Nanobody variants against a Bacillaceae transposase family protein

Target, a transposase family protein from Bacillaceae: MRETLKQLDSRLNVVYIIHHSQLLELVVFLESKSSKCPECNDYTSKRHSAYMRKIFDLPFQNKAVILHVKSYKWFCENDTCKRKIFTERLPWIDCHRRTKRLEEALRTIVFSTSAVQAEHVCRSLKMPVSHDTLLRLVYRTSLLRRESPFHRYR

Starting nanobody, numbered sequentially along the chain: QVQLVESGGGSVQAGGSLRLSCAASGSTSRLVKFGWFRQAPGKEREGVAALYRPFGDTYYANSVKGRFTVSLDNAKNTVYLQMNSLKPEDTALYYCAASPYLITESLGPGDYDYWGQGTQVTVSA

In silico complex, binder last:
Amino acid sequence: MRETLKQLDSRLNVVYIIHHSQLLELVVFLESKSSKCPECNDYTSKRHSAYMRKIFDLPFQNKAVILHVKSYKWFCENDTCKRKIFTERLPWIDCHRRTKRLEEALRTIVFSTSAVQAEHVCRSLKMPVSHDTLLRLVYRTSLLRRESPFHRYR
Amino acid sequence: QVQLVESGGGSVQAGGSLRLSCAASGSTSRLVKFGWFRQAPGKEREGVAALYRPFGDTYYANSVKGRFTVSLDNAKNTVYLQMNSLKPEDTALYYCAASPYLITESLGPGDYDYWGQGTQVTVSA
Repeated sequence: MRETLKQLDSRLNVVYIIHHSQLLELVVFLESKSSKCPECNDYTSKRHSAYMRKIFDLPFQNKAVILHVKSYKWFCENDTCKRKIFTERLPWIDCHRRTKRLEEALRTIVFSTSAVQAEHVCRSLKMPVSHDTLLRLVYRTSLLRRESPFHRYR
Repeated sequence: QVQLVESGGGSVQAGGSLRLSCAASGSTSRLVKFGWFRQAPGKEREGVAALYRPFGDTYYANSVKGRFTVSLDNAKNTVYLQMNSLKPEDTALYYCAASPYLITESLGPGDYDYWGQGTQVTVSA
């Protein structure tokens, strides 16, 4: 498990593990000494507070995995910046509360079969995503390619 | 095999304070999330405060933020709700709740697996 998390970010420290029959909940702390404001790109080391977010990751040993990531909010120290407080940007998390490696796996499954069969495969592999999430992945990809969302052939 | 027993309810004048206690017994080592809920007559049960055990993170409904404080005494397996600056609108049956899951949210009744019987809080004008 620790080695799997190091692949995401070497700063991740497992603080607590909550075992369930079909789910692992990992409470992890992300230690950071500085962060870059997303608005002005200036670095700051002045922490505001800590917060938790829930991130789904790839399954482990036939259990779904969720990360409870505790990380910092930061003060933007640039007086000309509109942003006063911001959250640390993590490049391995997508905008839908999933790790990018989980997102890549879901995308591969969705484009290898029908949305209905993709949902069955995900459920069997303990990737706890809804049918609506799988449909949204198809829809977003079709918009990026400027193709119909009903464009599923093979 | 978890039992939750609330105590500390009663009557108080507006502006007063009360401290609710929730004693947990049984298989309590698995509990990682604790919540306080309330239900006034004719209204739906609503979340008041929650505490996540691993880091002690707390969450509050907007209506009680700054007035109520939730805390946990691990040695006594007891969750507390300190209620200050009480208002007549705080009159309700208060419930303690607990869960072995962090994945669910914090202030919804469906987010919890174990419930106490409730303790009455009455705030007079």

All structures were modelled, and every effect on binding is a prediction, not a measurement.

1. The mutations L102Y and T104I, both in CDR3, gave a large predicted loss against the starting design. Binder Leu102 had rested against target Ile18 and His68, with backbone hydrogen bonds to Glu25 and Lys54, and binder Thr104 had also bonded to Lys54. The variant had no reliable pose, perhaps because tyrosine was too bulky for the leucine's place.

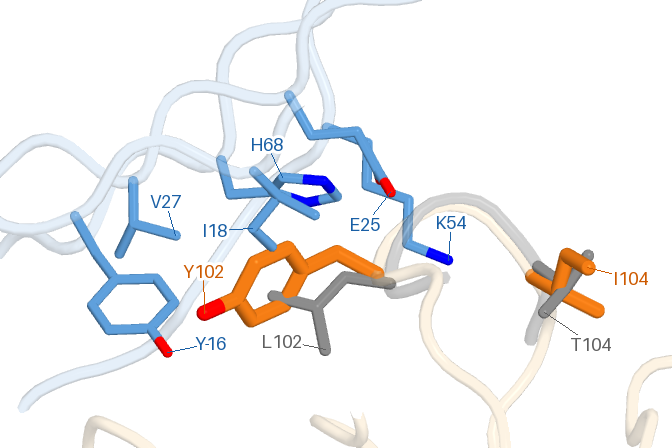
L102Y and T104I overlaid on the earlier pose near target Ile18, Lys54 and His68, with old side chains gray, new ones orange and target residues blue. The close-ups each come from a single predicted structure, whose polar contacts are dashed; the text counts only contacts that most of the models share.

2. F55P in CDR2, paired with L102D, produced a large predicted loss. Binder Phe55 had covered target Val15, Val27, Met52 and Lys70, but the variant could not be placed with confidence. Proline removed that ring and aspartate put a negative charge near target Glu25, either of which could have been responsible.

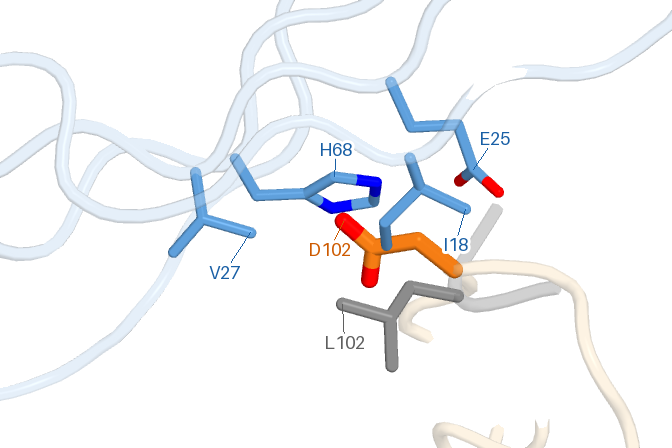
L102D overlaid on the earlier pose beside target Ile18, Glu25 and His68.

3. Combining P54I in CDR2 with P100L and Y101I in CDR3 led to a large predicted loss. Binder Pro54 had touched target Tyr16 and Val27, binder Tyr101 had lain against target His20 and Leu23, and binder Pro100 had only grazed the surface. No dependable pose emerged, possibly because CDR3 needed the aromatic ring or the proline's rigidity.

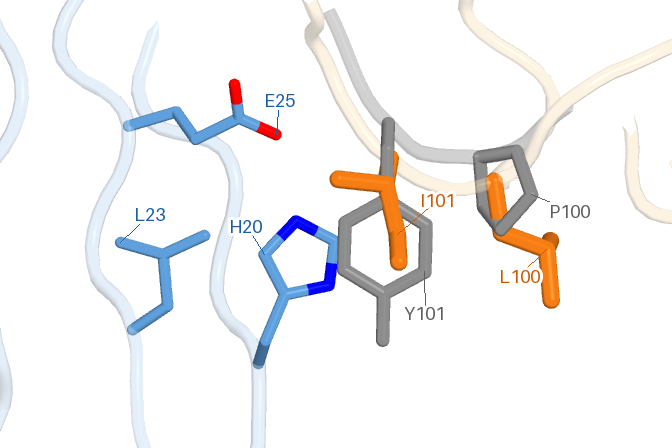
Y101I and P100L on the earlier pose, near target His20, Leu23 and Glu25.

4. With F55Y and L102S, the predicted loss was large, and the starting design remained the running best. Both mutations brought hydroxyl groups to largely nonpolar contacts, and serine was probably too small to span target Ile18 and His68. Without a trustworthy pose, this could not be checked.

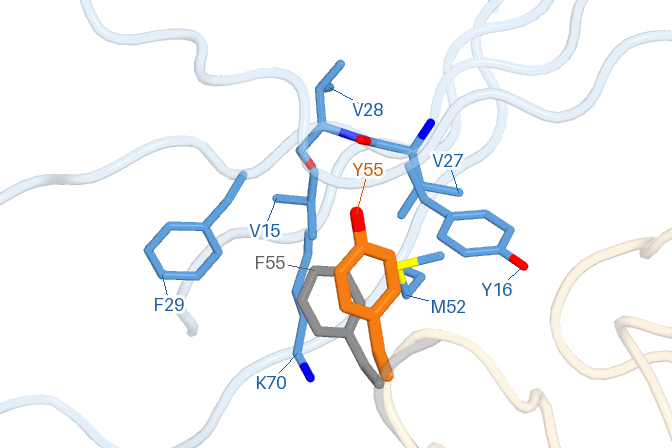
F55Y on the earlier pose, among target Val15, Val27, Met52 and Lys70.

5. Y101F and I103Y gave a predicted gain and were carried forward. Binder Phe101 stayed on target His20 and exchanged Leu23 for Tyr153. Binder Tyr103 lost target Phe56 but kept Leu23, Glu25, Ile66 and the backbone bonds to Glu25 and Lys54. It also reached the target's C-terminal tail, touching Tyr153 and hydrogen bonding to the backbone of His151 and Tyr153. Binder Asp113 gained a salt bridge to target Arg154, and binder Phe55 reached target Phe29. These additions may have outweighed the bonds to target Lys54 that binder Leu102, Thr104 and Glu105 gave up.

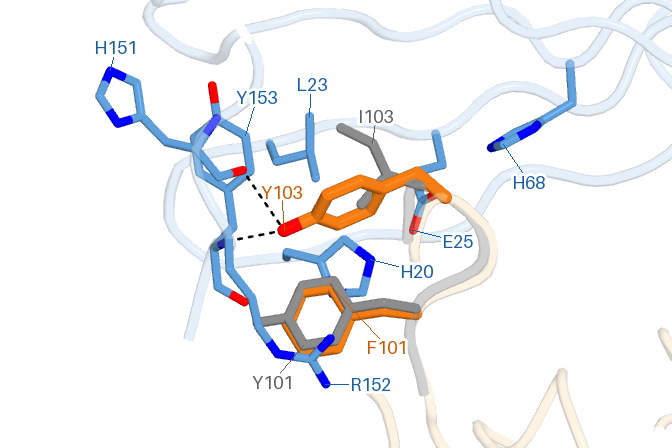
I103Y and Y101F with target His20, Leu23, Glu25, His151 and Tyr153.

6. L102F with D113S, both in CDR3, brought a large predicted loss against the running best. Serine removed the salt bridges from binder Asp113 to target Arg152 and Arg154, while phenylalanine may have crowded target Ile18 and His68. The variant found no convincing pose, and the two effects could not be separated.

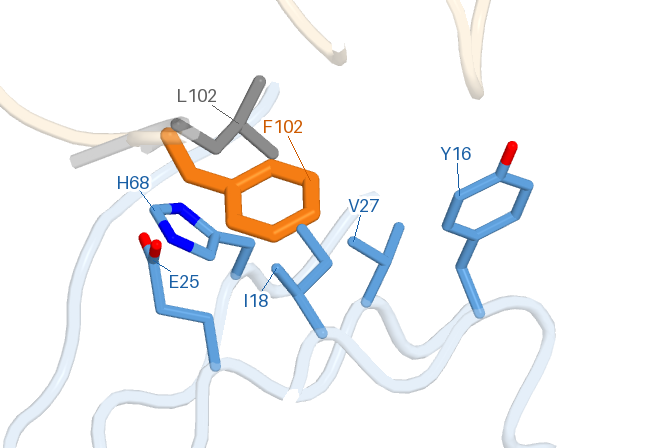
L102F superimposed on the earlier pose by target Ile18, Glu25 and His68.

7. The variant carrying F101T and Y103H showed a large predicted loss. Its placement was uncertain. Threonine removed the ring facing target His20, and the smaller, more polar histidine was probably a poorer partner than tyrosine for target Leu23 and Ile66.

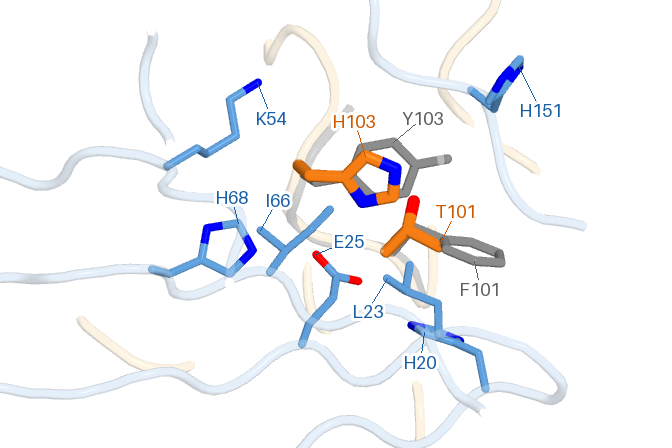
Y103H and F101T on the earlier pose, with target His20, Leu23 and Ile66.

8. T28V in CDR1, P54I in CDR2 and L107F in CDR3 left predicted binding essentially unchanged and were not kept. Binder Ile54 retained target Tyr16 and Val27 and added Ile18, while binder positions 28 and 107 made no lasting contact before or after. Binder Val32 lost target Tyr16 and binder Tyr103 lost its packing against target Tyr153, which may have offset the new contact.

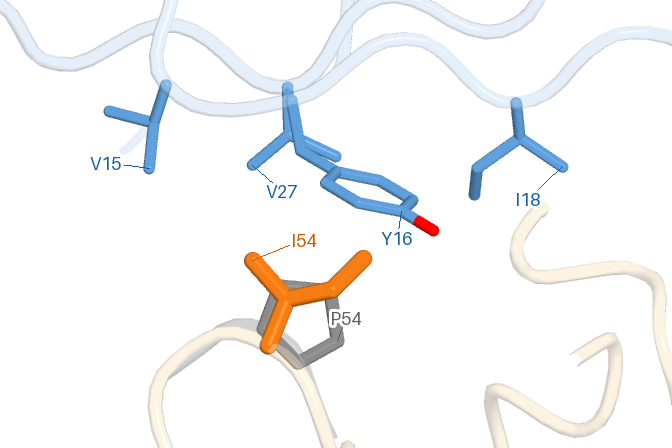
P54I beside target Tyr16, Ile18 and Val27.

9. F55Q together with G110W in CDR3 resulted in a large predicted loss. Polar glutamine was likely a poor match for target Val15, Val27, Phe29 and Met52, where binder Phe55 had sat. Binder Gly110 had only brushed target Arg152 and Arg154, but tryptophan could have strained the loop. No reliable pose was available to distinguish these explanations.

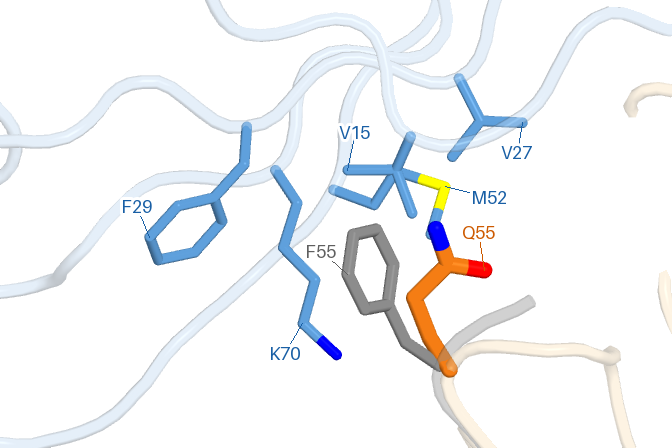
F55Q overlaid on the earlier pose among target Val15, Val27, Phe29 and Met52.

10. For P54A and Y103R, the outcome was a large predicted loss. The variant could not be confidently positioned. Alanine offered less surface to target Tyr16 and Val27, and arginine may have been repelled by target Lys54, Arg152 and Arg154.

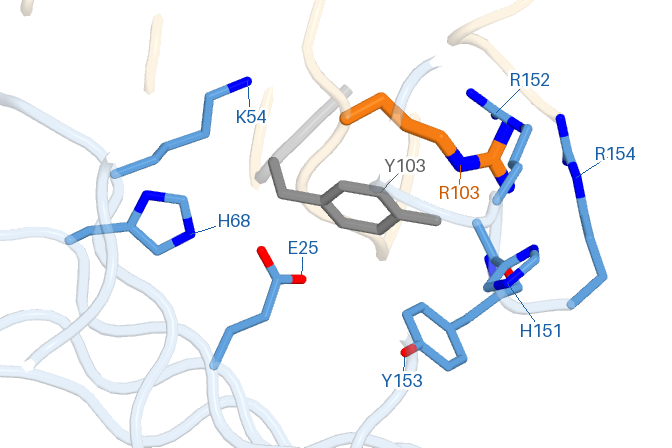
Y103R on the earlier pose, near target Glu25, Lys54, Arg152 and Arg154.

11. Y103L and T104F gave a predicted loss. Binder Leu103 still met target Leu23, Glu25 and Ile66, but lost the tyrosine's links to Lys54, His151 and Tyr153, gaining a backbone bond to Arg154. Binder position 104 moved from target Arg152 to Phe150 and His151 and formed a backbone bond to Lys54. Binder Lys33 also came close to target Arg154, so repulsion may have added to the cost of the missing hydrogen bonds.

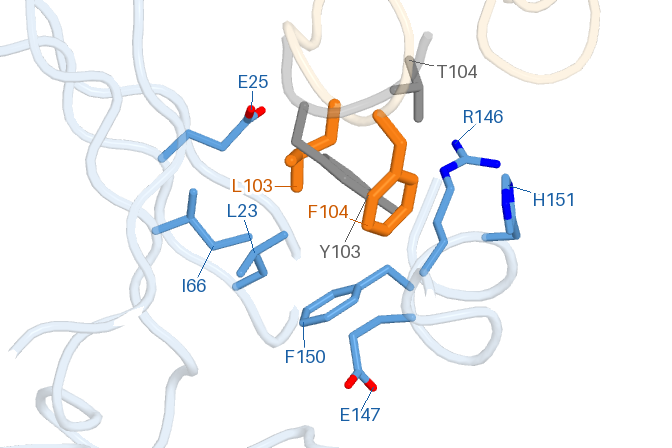
Y103L and T104F with target Leu23, Ile66, Phe150 and His151.

12. Three CDR2 mutations, Y52F, P54I and F55I, yielded a predicted gain, and the variant became the running best. Binder Phe52 met target Met52, whereas the tyrosine had made no stable contact. Binder Ile54 kept target Tyr16 and traded Val27 for Ile18, binder Ile55 retained only target Met52, and binder Val32 lost target Tyr16. Sharing this nonpolar surface among three hydrophobic side chains may have suited it better than relying on one ring, though no mutation was tested alone.

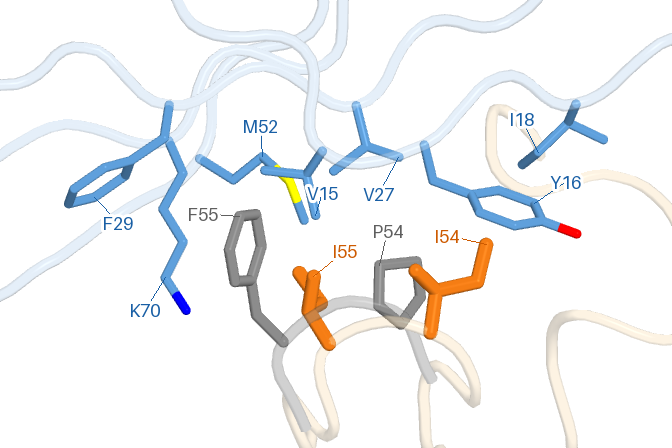
F55I and P54I against target Tyr16, Ile18, Val27 and Met52.

13. With S106Y and Y112Q in CDR3 came a predicted gain, and both were kept. Neither new residue touched the target consistently, and of the old pair only binder Tyr112 had grazed it, at Arg154. In CDR2, binder Phe52 added target Val27, and binder Ile55 shifted from target Met52 to Lys70. Contacts at the mutated positions did not explain the result.

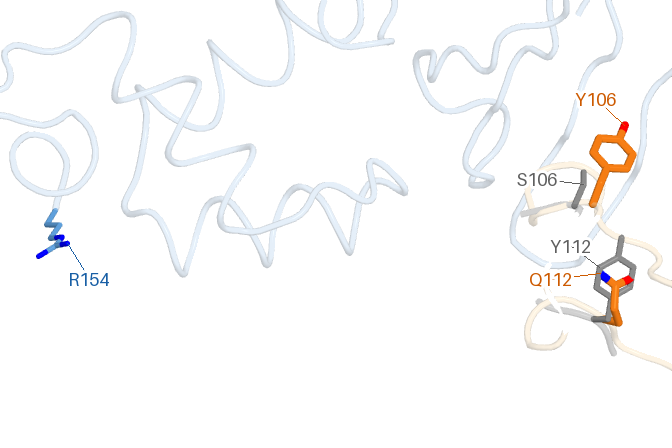
Y112Q and S106Y, shown with target Arg154.

14. T28V in CDR1 and G108S in CDR3 made no appreciable predicted difference, so the running best stood. Neither position held a lasting target contact in either design, consistent with the neutral result.

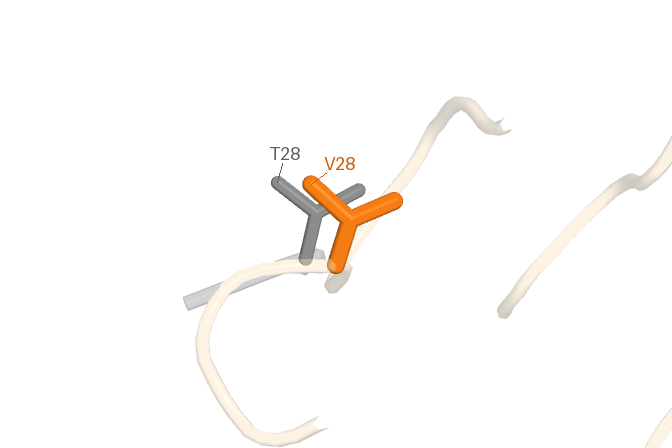
T28V, with no target residue near enough to draw.

15. F101L and Y103F caused a large predicted loss. In the running best, binder Phe101 lay against target His20, and binder Tyr103 against target Leu23, Glu25 and Ile66. The variant had no dependable pose. Losing the ring at 101 was a plausible cause, as in variants 3 and 7. The hydroxyl of binder Tyr103 may also have mattered, although that residue's bonds to the target's tail were already absent.

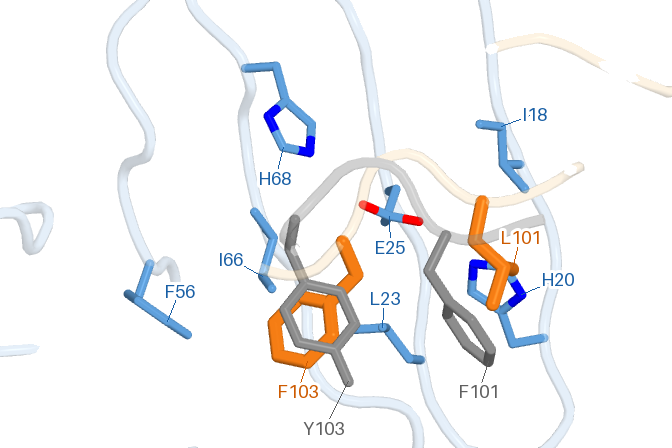
Y103F and F101L with target His20, Leu23, Glu25 and Ile66.

The best design overall was variant 13, which carried Y52F, P54I, F55I, Y101F, I103Y, S106Y and Y112Q. It showed a large predicted gain over the start and a confidently modelled interface.

Final sequence: QVQLVESGGGSVQAGGSLRLSCAASGSTSRLVKFGWFRQAPGKEREGVAALFRIIGDTYYANSVKGRFTVSLDNAKNTVYLQMNSLKPEDTALYYCAASPFLYTEYLGPGDQDYWGQGTQVTVSA

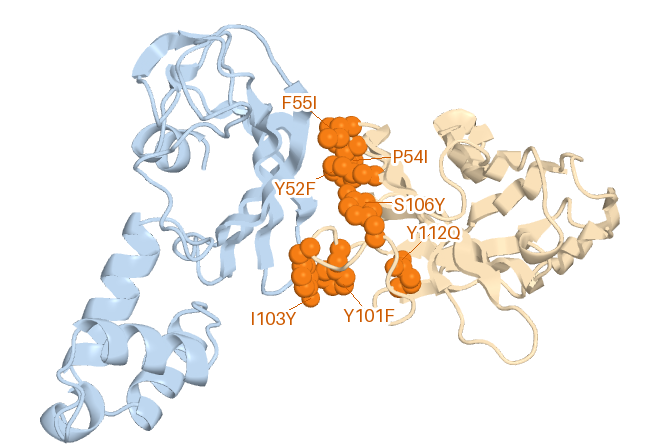
The final complex, with the target pale blue, the binder pale orange and side chains that differ from the start as orange spheres.

The predictions favored hydrophobic coverage of the target's strands, supported by a few polar bonds. In CDR3, this meant an aromatic ring at binder position 101 against target His20, leucine at 102 against target Ile18 and His68, and tyrosine at 103 over target Leu23 and Ile66, with backbone bonds to target Glu25 and Lys54. In CDR2, nonpolar binder Phe52, Ile54 and Ile55 covered target Tyr16, Val27, Phe29 and Met52, while binder Asp57 paired with target Lys70. Binder Val32 in CDR1 added a contact with target Ile18.

The predictions disfavored binders with a nonaromatic residue at 101, an aromatic or small polar residue at 102, histidine, arginine, leucine or phenylalanine at 103, or proline, glutamine or tyrosine at 55. Because every variant combined mutations, these preferences remain inferences about individual positions.